# Mutating a minibinder against a DUF1834 family protein

The target is a DUF1834 family protein from Bacteroidia.

Target sequence: MKVIYSALIARLKEKVPSLKWIDWDTAQLETQAERPAVRFPCALISIGITSARDIVETSQYCEANISIRLAFDPMERTNSEAPPEAREQALQPYDVIADTYAALQGFETPHFHALSRTSQAKENNRLGLFVYRITFKTDFEDDTAEE

Starting minibinder: SPEIAELARRNPSFRRFMDMLRLLSRRPGRSARATRRLLQRIEAAGSSEEARREIRAFLRENPESPDARVIRKLLRKQWGD

Predicted structure:
Amino acid sequence: MKVIYSALIARLKEKVPSLKWIDWDTAQLETQAERPAVRFPCALISIGITSARDIVETSQYCEANISIRLAFDPMERTNSEAPPEAREQALQPYDVIADTYAALQGFETPHFHALSRTSQAKENNRLGLFVYRITFKTDFEDDTAEE
Amino acid sequence: SPEIAELARRNPSFRRFMDMLRLLSRRPGRSARATRRLLQRIEAAGSSEEARREIRAFLRENPESPDARVIRKLLRKQWGD
Repeated sequence: MKVIYSALIARLKEKVPSLKWIDWDTAQLETQAERPAVRFPCALISIGITSARDIVETSQYCEANISIRLAFDPMERTNSEAPPEAREQALQPYDVIADTYAALQGFETPHFHALSRTSQAKENNRLGLFVYRITFKTDFEDDTAEE
Repeated sequence: SPEIAELARRNPSFRRFMDMLRLLSRRPGRSARATRRLLQRIEAAGSSEEARREIRAFLRENPESPDARVIRKLLRKQWGD
């Protein structure tokens, strides 16, 4: 899990540099506070094992879903005439979504099989944020139970 | 090959190995394609010894495959390698 998460962070930092925050999804966007404690645009990552079978006693072959929630604050968007030189142009949310898909579709390492998108949709959000979820499937061996 | 099919029938460990290879080979991507080619070569092998040689060659040629560790564990379980 940690190896997969670290690889995803590194890949997103390299290929989608417009992301200001990349983190585990700990329900930051569902906070009771008025604003989430993240910067925008952000990517929030969830990894869930959907099936596992034993290879040997202390090693399993796992199928997993990887969920990337991309969140954008409409109040933080800038137009093309924004005066601050910091980020004169914020990427449109759909550009960030496309870049995230392109970065992750087919991405593999020695630790997991190539990611393959299984679904993609906009999510409703109580705080009025623009939130988009992309879900990928992957497979990997989990041998963390070995000594 | 009839030899490999017979080995899978009489040897539960080898049958589980082949089932795992089939599972590993179903995924998209370059590494899964290499594993699929290995599966095909094992299924076409004329002997257990030829199958073993194909597996060893795969591990030599594909050290960065996500399947390499799994296949090495199964090779060791089946043949003590």

None of these binders has been made or tested; all structures and binding effects are predictions.

## Arg30Asn + Arg69Val

Arg30Asn + Arg69Val is probably a worse binder than the starting design, our first incumbent. Binder Arg30 only grazes target Glu108, but Arg69, on binder helix 5, forms a salt bridge with target Asp143. Valine cannot supply that charge, a possible reason for the decline. The mutant has no reliable modelled pose and is set aside.

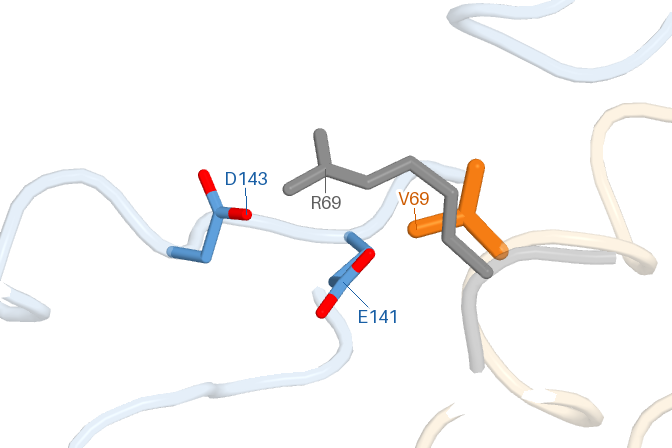
Arg69Val near target Glu141 and Asp143, with the old side chain gray, the new one orange and target residues blue. Each close-up shows one of several predicted models, with close polar atoms joined by dashes; the text goes by what most predictions agree on, which may be fewer bonds.

## Leu23Pro + Arg53Gln + Asp67Ser

Put simply, Leu23Pro + Arg53Gln + Asp67Ser is predicted to stick about as tightly as before. On binder helix 2, proline gives up Leu23's packing against target Arg53 and Tyr61. The binder's own position 53 makes no lasting contact either way, and Ser67 preserves Asp67's hydrogen bond to target His113. Other contacts shift in both directions and may cancel out. The incumbent stays.

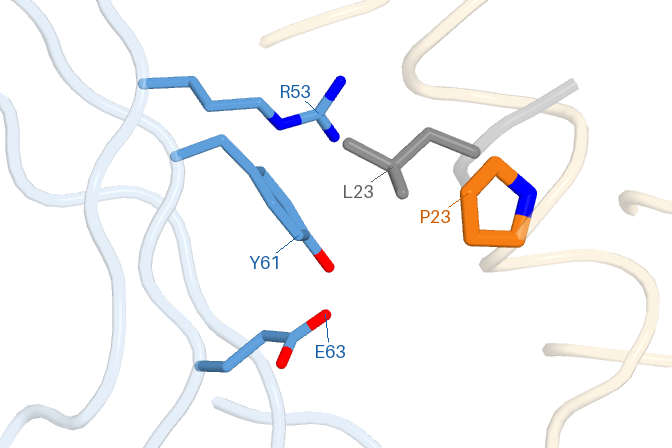
Leu23Pro near target Arg53, Tyr61 and Glu63.

## Leu23Ile + Arg69Ala + Lys77Glu

With Leu23Ile + Arg69Ala + Lys77Glu, predicted binding appears diminished, and the placement becomes uncertain. Isoleucine reshapes the side chain lying on target Arg53 and Tyr61, while alanine removes the bridge to target Asp143. Binder Lys77 only brushes target Ile55 and Val56, but reversing its charge may be unwelcome near an acidic patch. The incumbent holds.

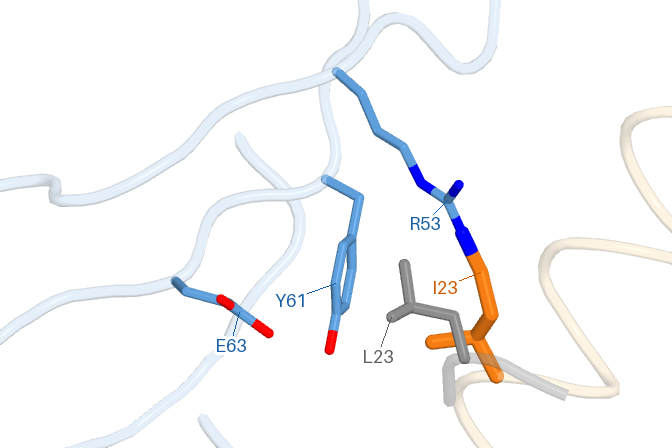
Leu23Ile beside target Arg53, Tyr61 and Glu63.

## Met20Asp + Lys73Glu + Lys77Met

Met20Asp + Lys73Glu + Lys77Met likely gives a weaker binder, with no dependable modelled pose, and is dropped. In the incumbent, Met20 rests on target Arg53, Ile55 and Tyr61, and Lys73 pairs with target Glu141, Asp143 and Glu146. The mutant puts a charge into that nonpolar packing and an acid among acids. Either could hurt, whatever the peripheral Lys77Met does.

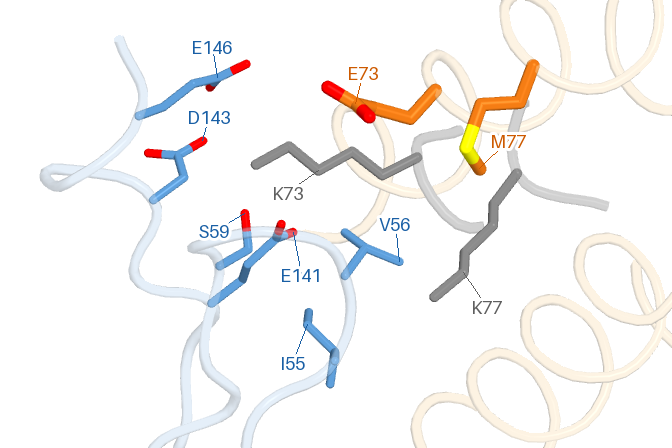
Lys73Glu and Lys77Met with target Ile55, Val56, Glu141, Asp143 and Glu146.

## Leu24Arg + Gly29Asn + Lys73Arg

In short, Leu24Arg + Gly29Asn + Lys73Arg is expected to loosen the binder's grip. Binder Leu24 lies against target Tyr61, where a charge may fit poorly. Gly29, in a binder loop skimming target Glu108 and Ala114, may need its flexibility. Arg73 keeps lysine's charge but changes its shape. With no trustworthy pose to separate these possibilities, the incumbent remains.

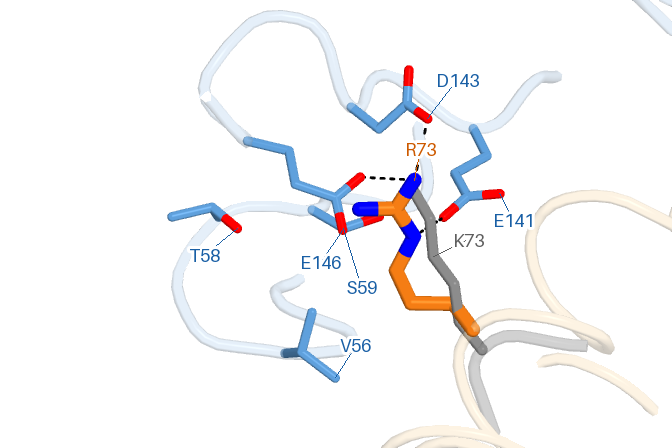
Lys73Arg near target Ser59, Glu141, Asp143 and Glu146.

## Ser31Glu + Lys73Arg

In the presence of Ser31Glu + Lys73Arg, modelled binding appears weaker, and no convincing pose emerges. Ser31, on binder helix 3, hydrogen-bonds to target Glu108, which would tend to repel a glutamate. Lys73Arg again comes with a plausible culprit, so its own effect is unresolved. Neither mutation is kept.

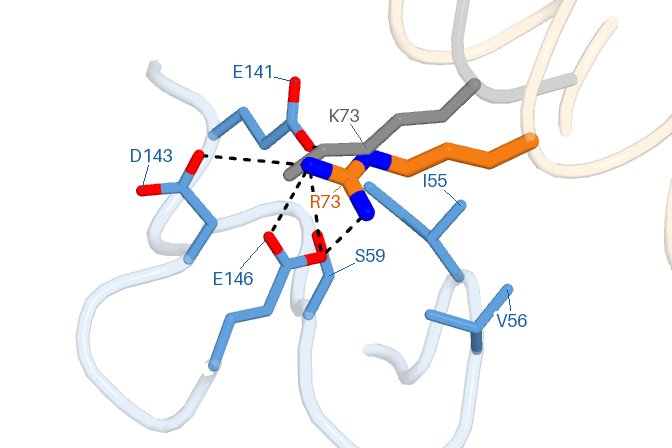
Lys73Arg with target Ile55, Val56, Glu141, Asp143 and Glu146.

## Glu64Gln + Pro66Glu

Glu64Gln + Pro66Glu is probably a poorer binder and cannot be placed with confidence. Binder Glu64 hardly meets target Pro110, whereas Pro66 nestles against Pro110, Phe112 and His113 in a target loop. Trading its compact ring for a flexible, charged side chain plausibly spoils that fit. The incumbent is unchanged.

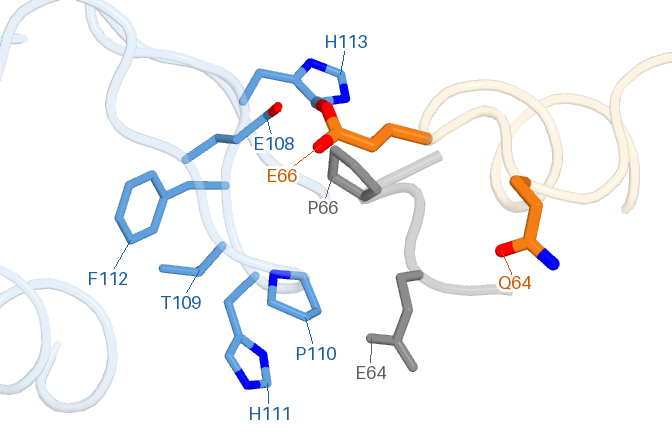
Pro66Glu and Glu64Gln along the target loop from Glu108 to His113.

## Ala32Glu + Leu74Asp

Put simply, Ala32Glu + Leu74Asp is predicted to stick less tightly, and it is discarded. Binder Ala32 sits at the fringe of target His113, and Leu74 makes a hydrophobic contact with target Ile55. Both become acids, which are costly to shield from water. That is a reasonable explanation, though the mutant yields no reliable pose to check it against.

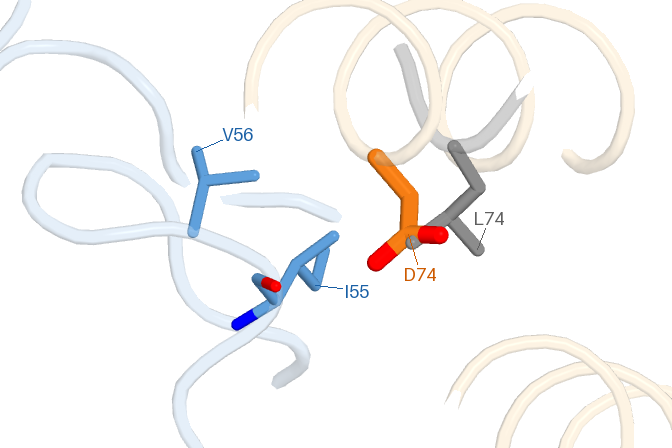
Leu74Asp, overlaid on the earlier design's pose, near target Ile55 and Val56.

## Leu23Ile + Gly29Trp + Lys73Gln

With Leu23Ile + Gly29Trp + Lys73Gln, computed binding appears reduced and the pose is unsettled. Neutral glutamine cannot reproduce Lys73's salt bridges to target Glu141, Asp143 and Glu146. Tryptophan also adds bulk to the binder's loop, and isoleucine may pack differently on target Tyr61. Any of these could contribute, and the incumbent stands.

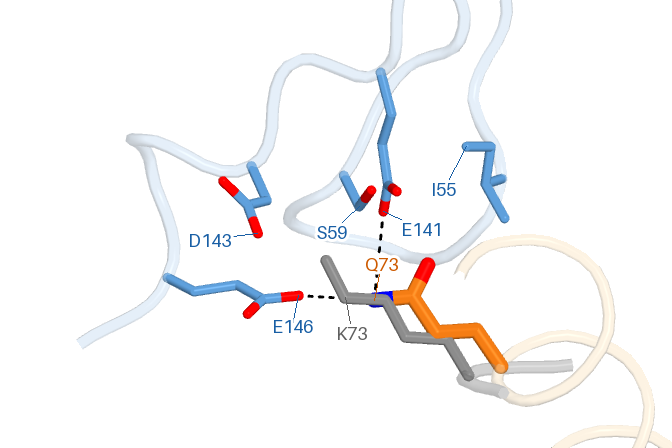
Lys73Gln facing target Glu141, Asp143 and Glu146.

## Arg26His + Pro28Leu + Asp67Glu

Arg26His + Pro28Leu + Asp67Glu likely makes a worse binder, again without a credible modelled pose. Binder Arg26 has no regular partner, and Pro28 just reaches target Ala114 and Ser116. Losing proline may slacken the binder's loop, while the longer Glu67 may misplace the hydrogen bond to target His113. None is carried forward.

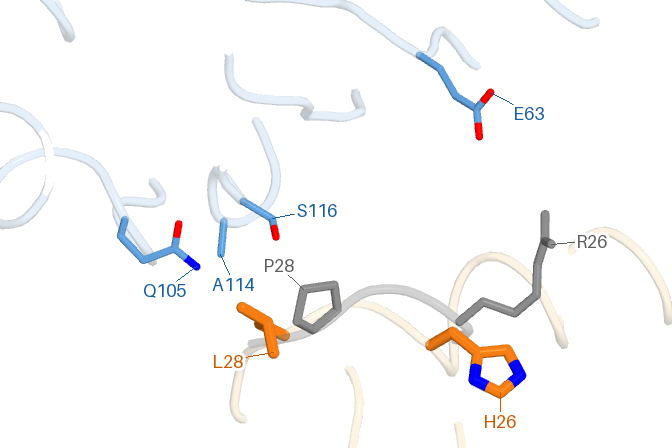
Pro28Leu and Arg26His near target Glu63, Gln105, Ala114 and Ser116.

## Arg16Lys + Glu64Asp + Ser65Thr

In plain terms, Arg16Lys + Glu64Asp + Ser65Thr is expected to hold the target much as before. Binder position 16 still grazes target Asp54 and Ile55, and positions 64 and 65 still brush target Pro110. These conservative swaps at the rim apparently change little, so the incumbent stays.

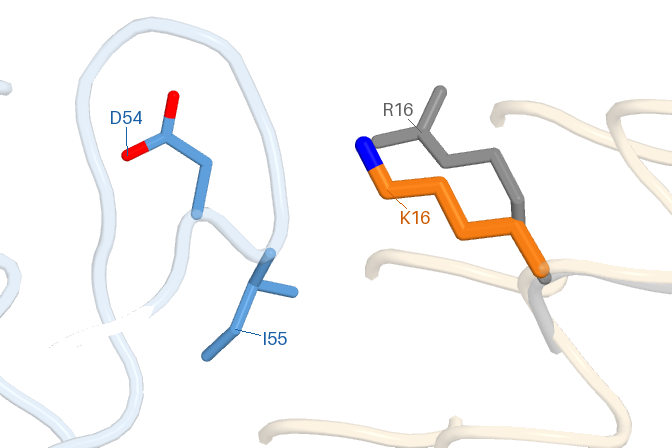
Arg16Lys beside target Asp54 and Ile55.

## Leu23Arg + Leu24Met

In the presence of Leu23Arg + Leu24Met, predicted binding appears greatly enhanced, and this mutant becomes the incumbent. Binder Arg23 keeps leucine's packing on target Arg53 and Tyr61, despite bringing like charges together, and Met24 still lies on Tyr61. Nearby, binder Arg27 gives up its salt bridge with target Glu63 but now leans on target Lys137 and hydrogen-bonds to its backbone.

The longer, flexible side chains may let helix 2 and the following loop settle better. Still, the contacts only partly explain so large a gain, and neither mutation can claim it alone.

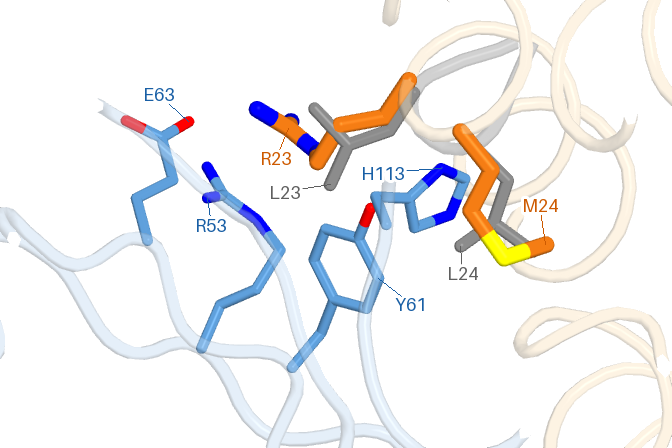
Leu23Arg and Leu24Met against target Arg53, Tyr61, Glu63 and His113.

## Arg16Lys + Glu54Arg

Arg16Lys + Glu54Arg is probably a worse binder than the new incumbent and is not kept. Binder position 54 stays out of contact. Lys16, unlike the incumbent's arginine, packs on target Ile55 and hydrogen-bonds to its backbone. However, binder Met20 leaves target Arg53, and Arg27 loses both its packing on target His113 and its bond to the Lys137 backbone. These losses may outweigh the gains.

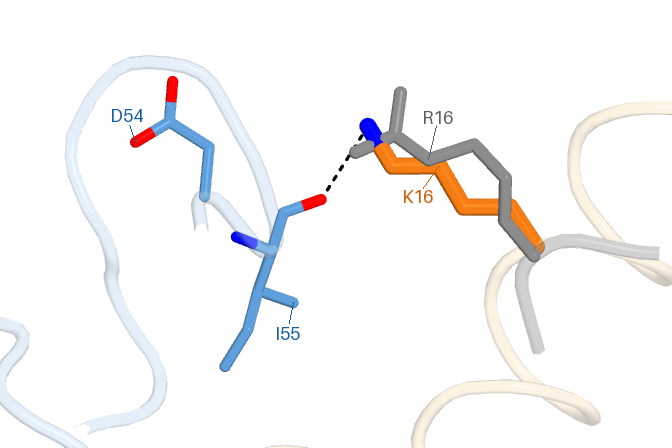
Arg16Lys with target Asp54 and Ile55.

## Met24Phe + Ala32Phe

Put simply, Met24Phe + Ala32Phe is predicted to stick far less tightly. Binder Phe24 extends its packing from target Tyr61 to His113 and Asp139, and Phe32 presses on His113, which alanine scarcely reached. Meanwhile, binder Arg27 loses its contact with that histidine, perhaps crowded out by the rings. More contact need not mean a better fit, and the incumbent remains.

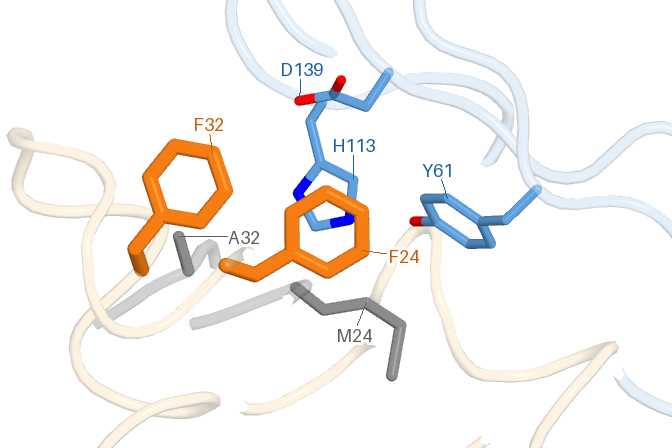
Met24Phe and Ala32Phe around target Tyr61, His113 and Asp139.

## Arg23Asp + Ala32Thr

With Arg23Asp + Ala32Thr, modelled binding appears sharply diminished, so the mutant is dropped. Binder Asp23 turns the like-charge pairing with target Arg53 into a salt bridge, but no longer packs on target Tyr61. Binder Arg27 also loses its bond to the target's Lys137 backbone. Thr32, like alanine, only skims target His113. Reach at position 23 may therefore matter more than matching the nearest charge.

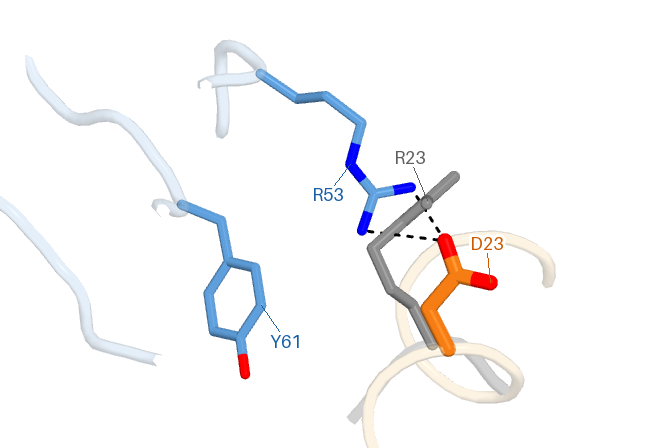
Arg23Asp next to target Arg53 and Tyr61.

## Arg23Ala + Pro66Ser

Arg23Ala + Pro66Ser is likely a much worse binder and is also set aside. Binder Ala23 touches target Arg53 but falls short of Tyr61. Ser66 retains only a faint contact with target His113, giving up proline's packing on Pro110 and Phe112. Binder Arg27 shifts from target Lys137 to a hydrogen bond with Tyr61. Packing is lost at both mutated sites, so either may be responsible.

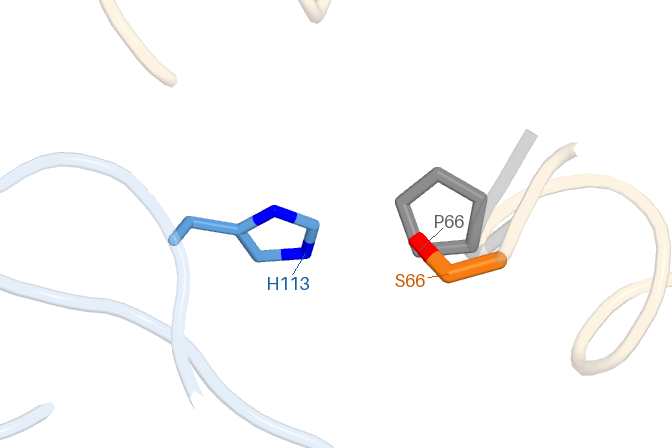
Pro66Ser near target His113, with the old binder overlaid on the new pose.

## Ile55Ala + Asp67Ser + Leu74Phe

In short, Ile55Ala + Asp67Ser + Leu74Phe is predicted to stick more tightly, and it becomes the incumbent. The binder's position 55 makes no lasting contact before or after. Ser67 keeps the hydrogen bond to target His113, and Phe74 touches target Ile55 more lightly than leucine did.

Elsewhere, binder Asp19 gains a salt bridge with target Arg53, Met20 settles on target Ile55, and Met24 reaches His113, although binder Ser31 loses its bond to target Glu108. The benefit may be an indirect reseating of helix 2, which cannot be assigned to any single mutation.

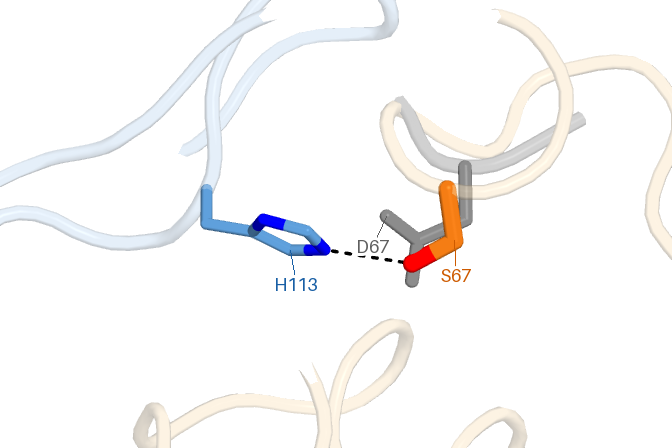
Asp67Ser beside target His113.

## The final design

The best design carries Leu23Arg + Leu24Met + Ile55Ala + Asp67Ser + Leu74Phe. It is predicted to bind far better than the starting design, with a confidently modelled interface.

Final sequence: SPEIAELARRNPSFRRFMDMLRRMSRRPGRSARATRRLLQRIEAAGSSEEARREARAFLRENPESPSARVIRKFLRKQWGD

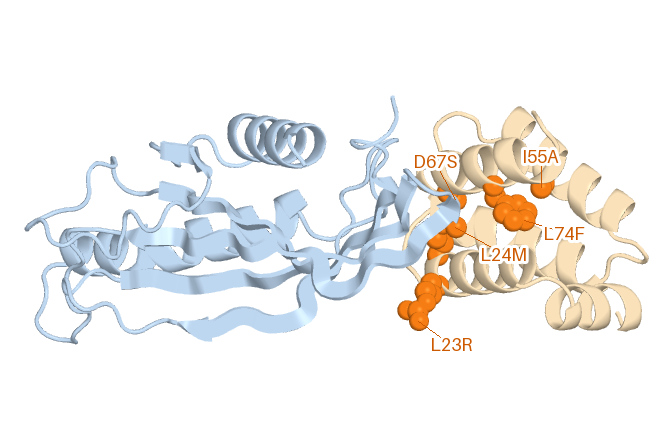
The final complex, with the target pale blue, the binder pale orange and side chains that differ from the start shown as orange spheres.

## What this target wants from a binder

Against the target's strands, the predictions favor long, flexible side chains on binder helix 2. Met20 covers target Arg53, Ile55 and Tyr61, and Met24 spans Tyr61 and His113. Arg23 lies along Arg53 and Tyr61 and, in the final model, forms a salt bridge with target Glu63, while binder Asp19 supplies the countercharge for Arg53. From the adjoining loop, binder Arg27 hydrogen-bonds to the backbone of target Ala114 and Lys137.

On helix 5, the models favor proline at 66 against the target loop from Pro110 to His113, and a short hydrogen-bonding residue at 67 for His113. Binder Val70 packs on target Ile55 and Glu141. Positive charges at 69 and 73 meet target Glu141 and Asp143, with Lys73 also reaching Glu146.

The predictions discourage acids at binder positions 20, 31, 66, 73 and 74, alanine or aspartate at 23, paired aromatic rings at 24 and 32, and loss of the charge at 69 or 73. Because every mutant combines mutations, these warnings are inferences from combinations rather than verdicts on single residues.